Reshaping a nanobody against a sigma factor domain protein

The starting design was a nanobody seated against the helices of an RNA polymerase sigma factor 70 region 4 type 2 domain-containing protein from Actinomycetota. All structures and binding outcomes here were predicted by a model, not measured in an assay.

Target sequence: MSPEEFTATYRQLLPQITKYLARRVSPSDVEEIASRIFEIAWLKRTQAPKGFELPWLYRIAGYVVANHRRSENTKASFLLGFRPIDSSPSAEEIAISDLALSEAWAKLTPAERLVISLSAFEGLDNPSAAITLEISTNAFALRLSKAKAKLRKLLS

Starting nanobody, numbered sequentially along the chain: QVQLQESGGGLVQPGGSLRLSCAASGFTVSKFPLYWVRQAPEKGLEWVSTIYMEVGETYYKDSVKGRFTVSRDNAKNTLYLQMNSLKPEDAAQYYCARPNFKRADDDYRGQGTQVTVSS

Predicted complex (target, then binder):
């Protein structure tokens, strides 16, 4: 993949990455974090699965967001492949205005919020979200089903 | 406010050298990719070189490999393009640029600096 081909891909996907980040980080950090995501994507470009570039970028974005949240308190290395459990959006970051829904959302674990958000906000189907989380499609489907059931119970 | 300001252009004989500078403000150069493009009269913009930050890997158009070197000085927040063995076809207005990660196709770019190679 040439630098020109890579640039074309990043321009096409930038709106989706920007929206992903807007739900997870402050507006003032979006450009720097996006730049870091695309730097890592460039370095690992030979690993990008053909036809699944967006879910693969979301995988990278999860690592970068998790490291960003951690490094605000410590100097943490995100090049170690740390699993991005703490990349889930909060109720405030996704602008939930319904008090009952906001409270229920806050009672979910970060992992539960992550699987629901990838489906509901990033709009990924199960195979694509499985690529993002580095799990099987069936494992993602099961985790999503369980997370949704918990959210429904908290709203009842 | 993101700003880029090129300087160091001028007139040089074939085989000569110039060093272009790109002073950046409103962002830290080590945190963004930066690139050089050039435009000769009646031609479109042509990519010349890129440096990826923080890793610092550099990339060049084939026609300038071995003659041009892109570098940065983080303390001065400045990007450089060292141009050696200049040829008449290198004559152009040179711009440094940074991707806009909020608006695709709206990259930040300076006013440019002119490089002229005398015949």
């Amino acid at each position: 993949m040439s630098p020109e081909e890579f640039t074309a891909t990043y321009r096409q996907l930038l709106p989706q990455i920007t929206k992903y980040l807007a739900r997870r980080v402050s507006p003032s950090d979006v450009e720097e974090i996006a730049s870091r995501i695309f730097e890592i994507a460039w370095l690992k470009r030979t690993q990008a699965p053909k036809g699944f570039e967006l879910p693969w970028l979301y995988r990278i974005a999860g690592y970068v967001v998790a490291n960003h949240r951690r490094s605000e308190n410590t100097k943490a290395s995100f090049l170690l492949g740390f699993r991005p459990i703490d990349s889930s959006p909060s109720a405030e970051e996704i602008a939930i205005s319904d008090l009952a829904l906001s409270e229920a959302w806050a009672k979910l674990t970060p992992a539960e919020r992550l699987v629901i958000s990838l489906s509901a906000f990033e709009g990924l189907d199960n195979p694509s979200a499985a690529i993002t989380l580095e799990i099987s499609t069936n494992a993602f489907a099961l985790r999503l089903s369980k997370a949704k059931a918990k959210l429904r119970k908290l709203l009842s | 406010q993101v700003q880029l300001q090129e300087s160091g252009g001028g007139l040089v004989q074939p085989g000569g050298s110039l060093r272009l500078s790109c002073a950046a403000s409103g962002f830290t150069v080590s945190k963004f990719p930066l690139y050089w493009v050039r435009q000769a009269p009646e031609k479109g913009l042509e990519w010349v070189s890129t440096i990826y930050m923080e890793v610092g890997e550099t990339y060049y158009k084939d026609s300038v490999k071995g003659r041009f070197t892109v570098s940065r000085d983080n303390a001065k927040n400045t990007l450089y393009l060292q141009m050696n063995s200049l040829k008449p076809e290198d004559a152009a207005q040179y711009y440094c640029a940074r991707p806009n990660f909020k608006r695709a196709d709206d990259d930040y770019r300076g006013q440019g600096t002119q490089v002229t190679v005398s015949s």

In the binder's CDR1, Lys31 formed a salt bridge with target Glu32, and Phe32 packed alongside. CDR2 lay against target Glu39, Trp42 and Leu43. In CDR3, Arg98 paired with target Glu31, Asp107 paired with target Arg11, and Phe101 sat among target Tyr10, Leu14, Glu31, Ala34, Ser35 and Phe38. Each step made swaps in the binder, starting from the running best.

The first step combined F32S in CDR1 with V55N and Y59F in CDR2, and predicted binding was greatly reduced. Phe32 had rested on target Glu31, Glu32 and Ser35, Val55 on Glu39 and Leu43, and Tyr59 had hydrogen-bonded to Trp42. The variant could not be placed reliably, so lost packing and the missing hydroxyl were only possible causes.

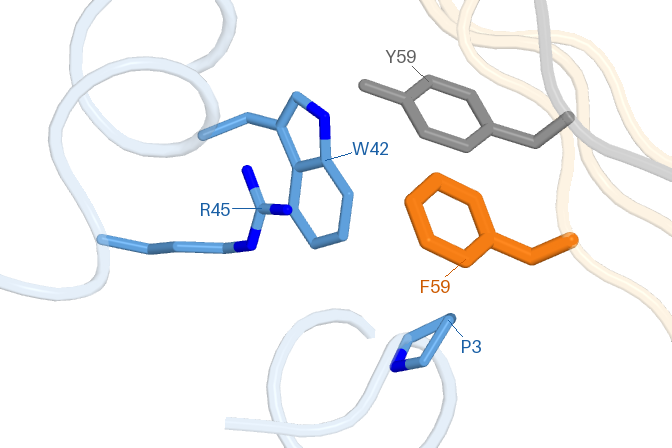
Y59F beside target Pro3, Trp42 and Arg45, with the old side chain gray, the new one orange and target residues blue. Dashes in these pictures mark polar contacts in a single prediction; the text goes by what most predictions agree on, which may be fewer bonds.

Next came M53R in CDR2 with N100R and F101S in CDR3, a variant far less likely to bind, by the model. No dependable pose emerged. Met53 and Asn100 had only grazed the target, so suspicion fell on the loss of the well-packed Phe101 ring.

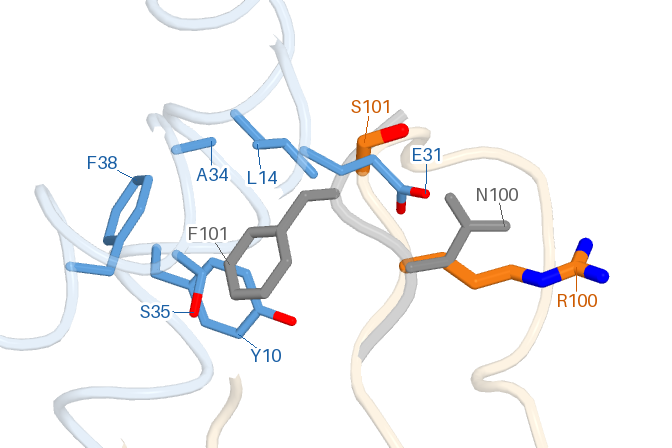
F101S and N100R, overlaid on the earlier pose, near target Leu14, Glu31 and Phe38.

The third step tried F101H alone, and predicted affinity decreased sharply. The binding mode became uncertain. Histidine kept a ring, but a smaller, more polar one, which probably suited the nonpolar surface of target Leu14, Ala34 and Phe38 poorly.

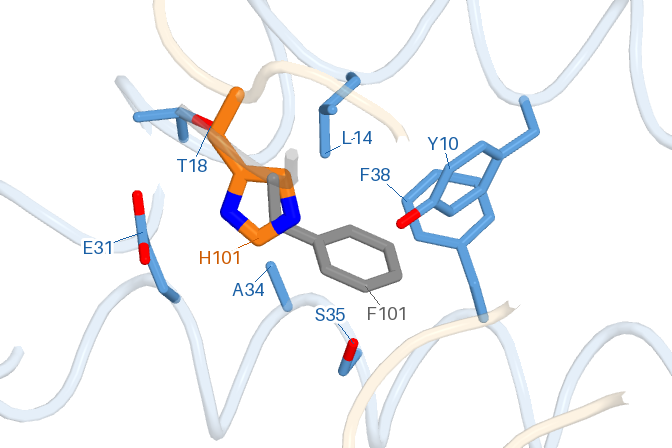
F101H among target Tyr10, Leu14, Ala34 and Phe38.

With P33L in CDR1, V55M and F101E, the modelled interface deteriorated severely, leaving no trustworthy pose. Pro33 had merely brushed target Ser35, while Val55 had leaned on Glu39 and Leu43. Glutamate at binder position 101 would have put a negative charge on nonpolar surface beside target Glu31, a plausible mismatch.

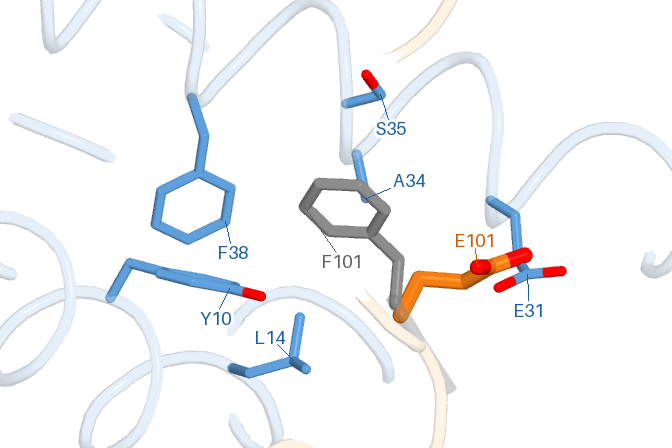
F101E, overlaid on the earlier pose, near target Leu14, Glu31 and Phe38.

Y59L, F101T and K102H together gave what was expected to be a much weaker binder. The swaps removed the rings that had met target Trp42 and Phe38, along with a CDR3 lysine lying against Glu31. Any of these losses could have explained why the model found no convincing placement.

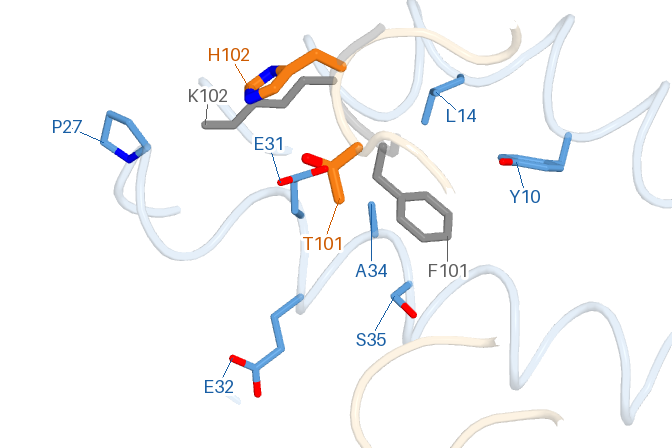
F101T and K102H, overlaid on the earlier pose, near target Leu14, Pro27 and Glu31.

The sixth step made Y52F and E54R in CDR2, plus K102R. Predicted affinity increased greatly, and this became the running best. Tyr52 had packed against target Trp42, whereas Phe52 also reached Phe38 and Glu39. Arg54 kept the backbone hydrogen bond to target Glu39 and added a salt bridge to Glu32, despite lying close to the like-charged Arg36. Arg102 stayed on target Glu31 and hydrogen-bonded to the backbone of Pro27.

Elsewhere, binder Pro33 settled onto target Phe38 and Glu39, and Met53 gained a backbone hydrogen bond to Glu39, while Phe101 lost contact with Leu14 and Thr18. Trading a negative charge for a positive one beside an acidic helix plausibly helped, as did broader aromatic packing, but the swaps were not tested separately.

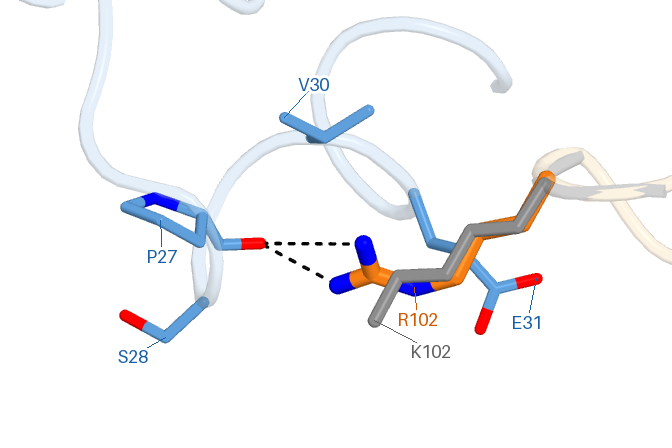
K102R beside target Pro27, Ser28, Val30 and Glu31.

On that new background, P33N and Y35E in CDR1 with M53R left predicted binding greatly reduced and the pose unresolved. Replacing Pro33 may have cost its packing on target Phe38 and Glu39 and loosened the loop. Tyr35 had only skimmed target Arg11, and Met53 had held Glu39 through a backbone hydrogen bond.

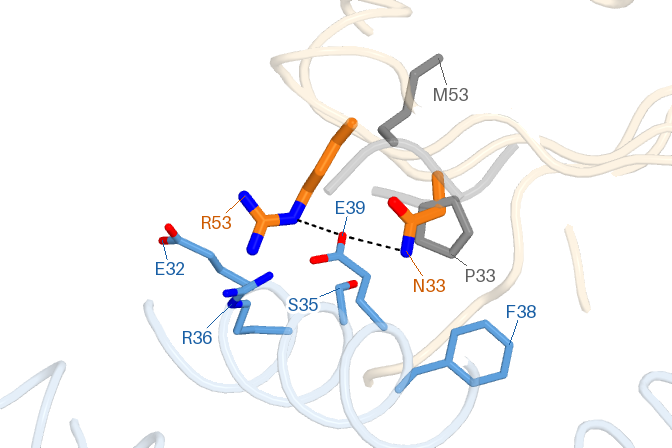
P33N and M53R near target Ser35, Arg36, Phe38 and Glu39.

R54H, F101S and D107A made the nanobody far less likely to bind, by the model. They removed the side chains that formed salt bridges with target Glu32 and Arg11, as well as the ring against Phe38. No reliable complex remained to show which loss mattered most.

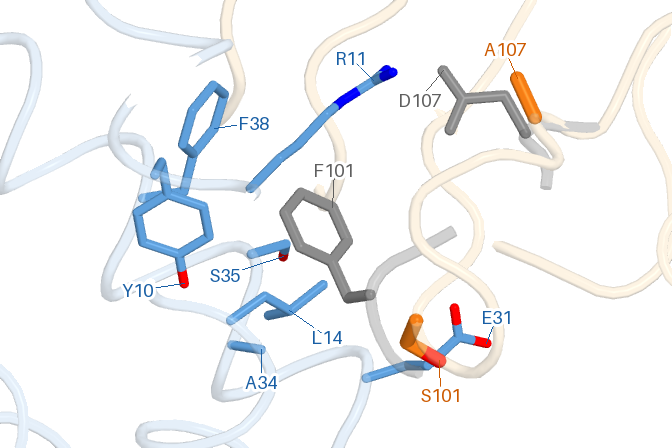
F101S and D107A, overlaid on the earlier pose, near target Arg11, Glu31 and Phe38.

The ninth step was a single CDR3 swap, P99I. The modelled interface improved, and the swap was carried forward. Proline had scarcely reached target Glu31, whereas isoleucine packed against Thr7 and Phe38. Binder Phe101 also regained its packing on target Leu14 and its backbone hydrogen bond to Thr18. The branched side chain seemed to extend the nonpolar patch, perhaps also letting the loop settle differently.

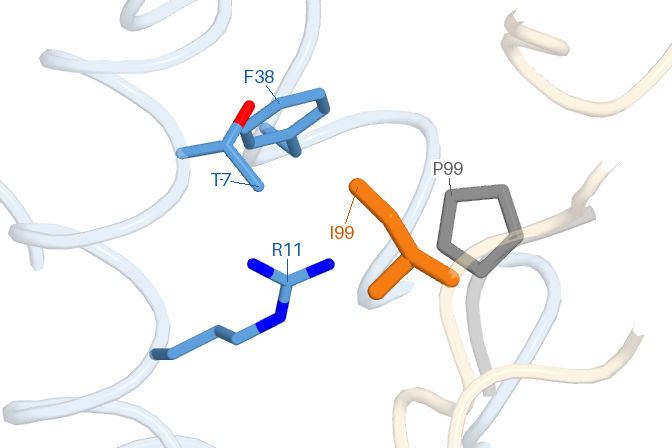
P99I beside target Thr7, Arg11 and Phe38.

After P33H, Y35R and I99Q, predicted affinity decreased steeply, and the model could not seat the binder with confidence. Pro33 and Ile99 had both touched target Phe38, which polar replacements probably suited less well. Tyr35 had by then been hydrogen-bonding to target Arg11, where an arginine risked charge repulsion.

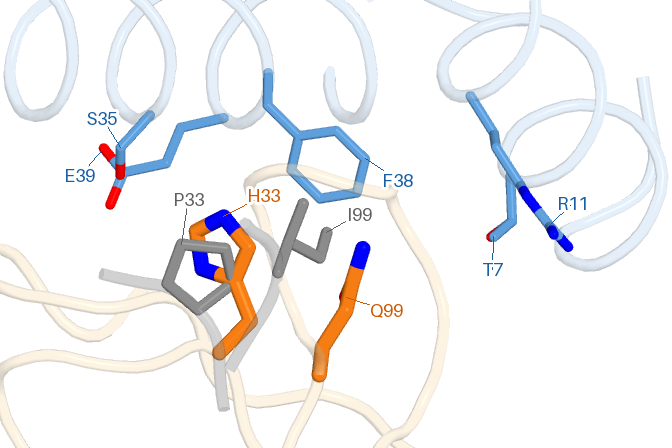
P33H and I99Q near target Thr7, Phe38 and Glu39.

The variant carrying F52P, R54Q and N100D was expected to be a far weaker binder. Its placement was doubtful, but the chemistry offered clues. Proline removed a ring spanning target Pro3, Phe38, Glu39 and Trp42, glutamine could not keep the salt bridge to Glu32, and aspartate would have added negative charge near Glu31.

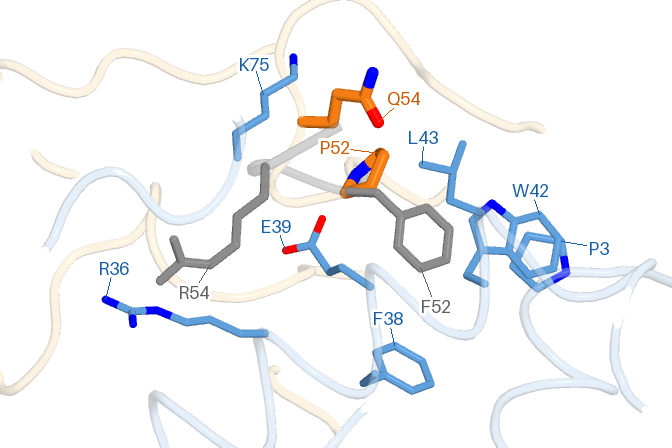
R54Q and F52P, overlaid on the earlier pose, near target Arg36, Phe38, Glu39 and Trp42.

The twelfth step put N100R, D107G and Y108N into CDR3, and the modelled interface deteriorated badly. Arg100 turned a glancing contact with target Glu31 into a salt bridge. However, Gly107 and Asn108 made no lasting contact, and target Arg11 lost both its salt bridge and its packing against binder Ala104. The new charge pair apparently could not make up for those losses.

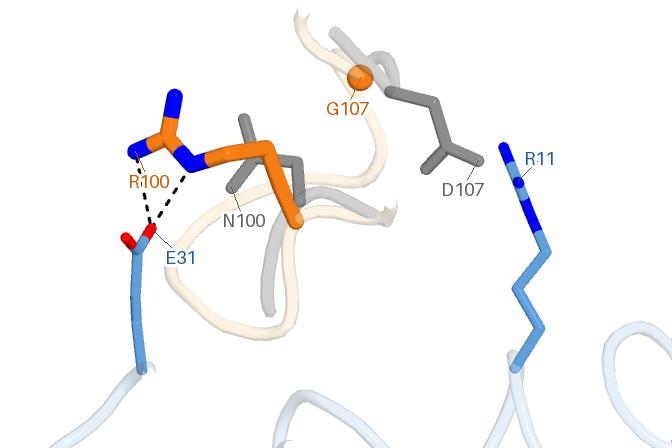
N100R and D107G with target Arg11 and Glu31.

E57L in CDR2 was then combined with A104G and D106S in CDR3. Predicted binding was improved, giving a new running best. Leu57 only brushed target Leu43, as Glu57 had brushed Trp42, and Ser106 came lightly against Arg11. Gly104 kept a backbone hydrogen bond to target Arg11 but gave up alanine's packing on Arg11 and Leu14. Binder Arg102 gained target Val30, while Phe101 lost its bond to Thr18. These contacts did not clearly explain the gain, though shedding negative charge near an acidic surface may have helped.

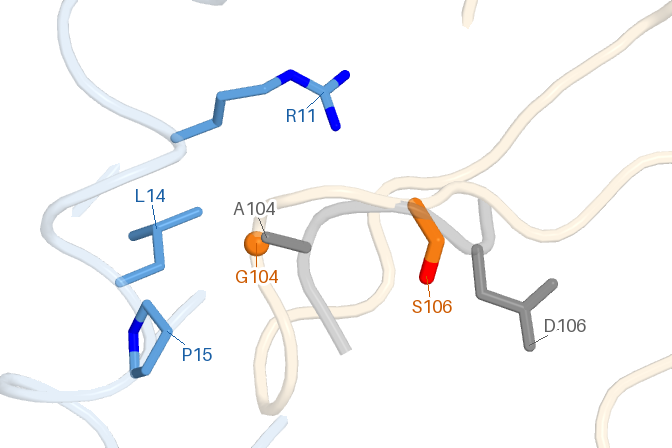
A104G and D106S near target Arg11, Leu14 and Pro15.

With M53Q, F101Y and G104P, predicted affinity decreased. Gln53 hydrogen-bonded to target Ser35, Pro104 packed against Arg11, Leu14 and Pro15, and Arg102 gained a salt bridge to Glu31. Yet Tyr101 no longer rested on target Phe38, Arg54 lost its bridge to Glu32, and binder Pro33 and Val55 lost contacts with Glu39. The additions seemed to come at the expense of more valuable interactions.

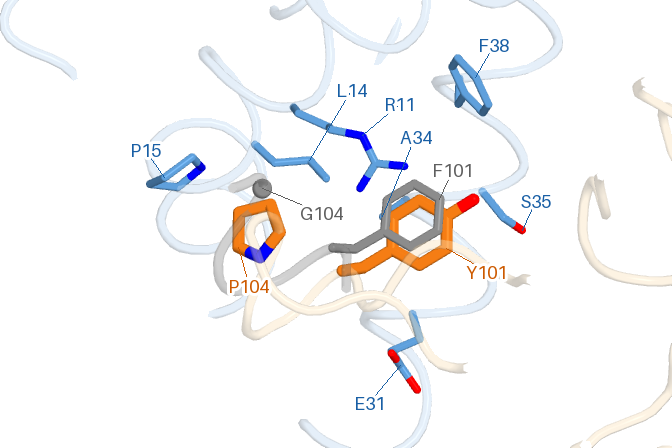
F101Y and G104P near target Arg11, Leu14, Pro15 and Phe38.

R102T, tried alone, left predicted binding essentially unchanged and was not kept. Arginine had lain against target Val30 and Glu31, while threonine made a backbone hydrogen bond to Glu31. A long, positive side chain therefore appeared dispensable here.

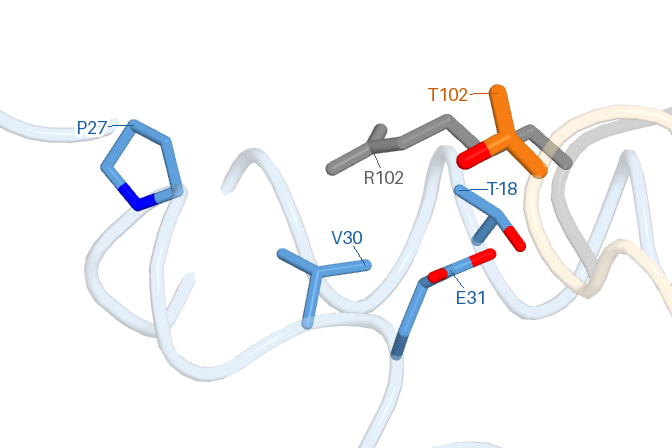
R102T beside target Thr18, Pro27, Val30 and Glu31.

The overall best came from the thirteenth step and carried Y52F, E54R, E57L, P99I, K102R, A104G and D106S. It had a confidently modelled interface and was expected to be a far stronger binder than the start.

Final sequence: QVQLQESGGGLVQPGGSLRLSCAASGFTVSKFPLYWVRQAPEKGLEWVSTIFMRVGLTYYKDSVKGRFTVSRDNAKNTLYLQMNSLKPEDAAQYYCARINFRRGDSDYRGQGTQVTVSS

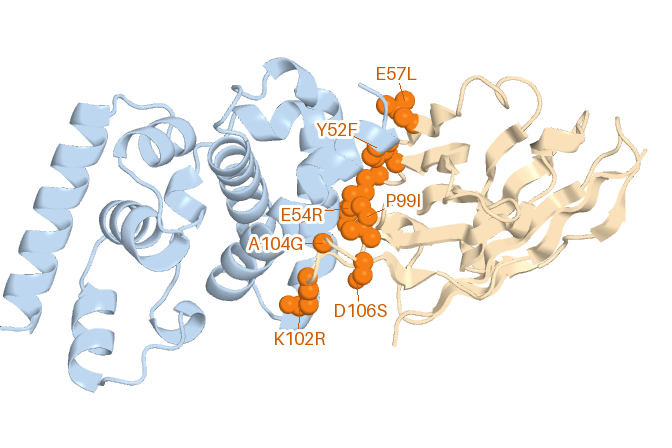
The whole final complex, with the target pale blue, the binder pale orange and side chains that differ from the start as orange spheres.

The predictions favored nonpolar packing around target Phe38, supplied by binder Pro33, Phe52, Ile99 and Phe101, with Tyr59 against target Trp42. Single swaps supported Ile99 and Phe101 directly, while evidence for the others came from combinations. Around that core, the favored design matched charges, with binder Lys31 and Arg54 facing target Glu32, Arg98 facing Glu31, and Asp107 facing Arg11. Binder position 102 accepted either arginine or threonine. The predictions argued against small or polar replacements in the core, especially at position 101, and against gaining new contacts at the cost of the salt bridges to target Arg11 and Glu32.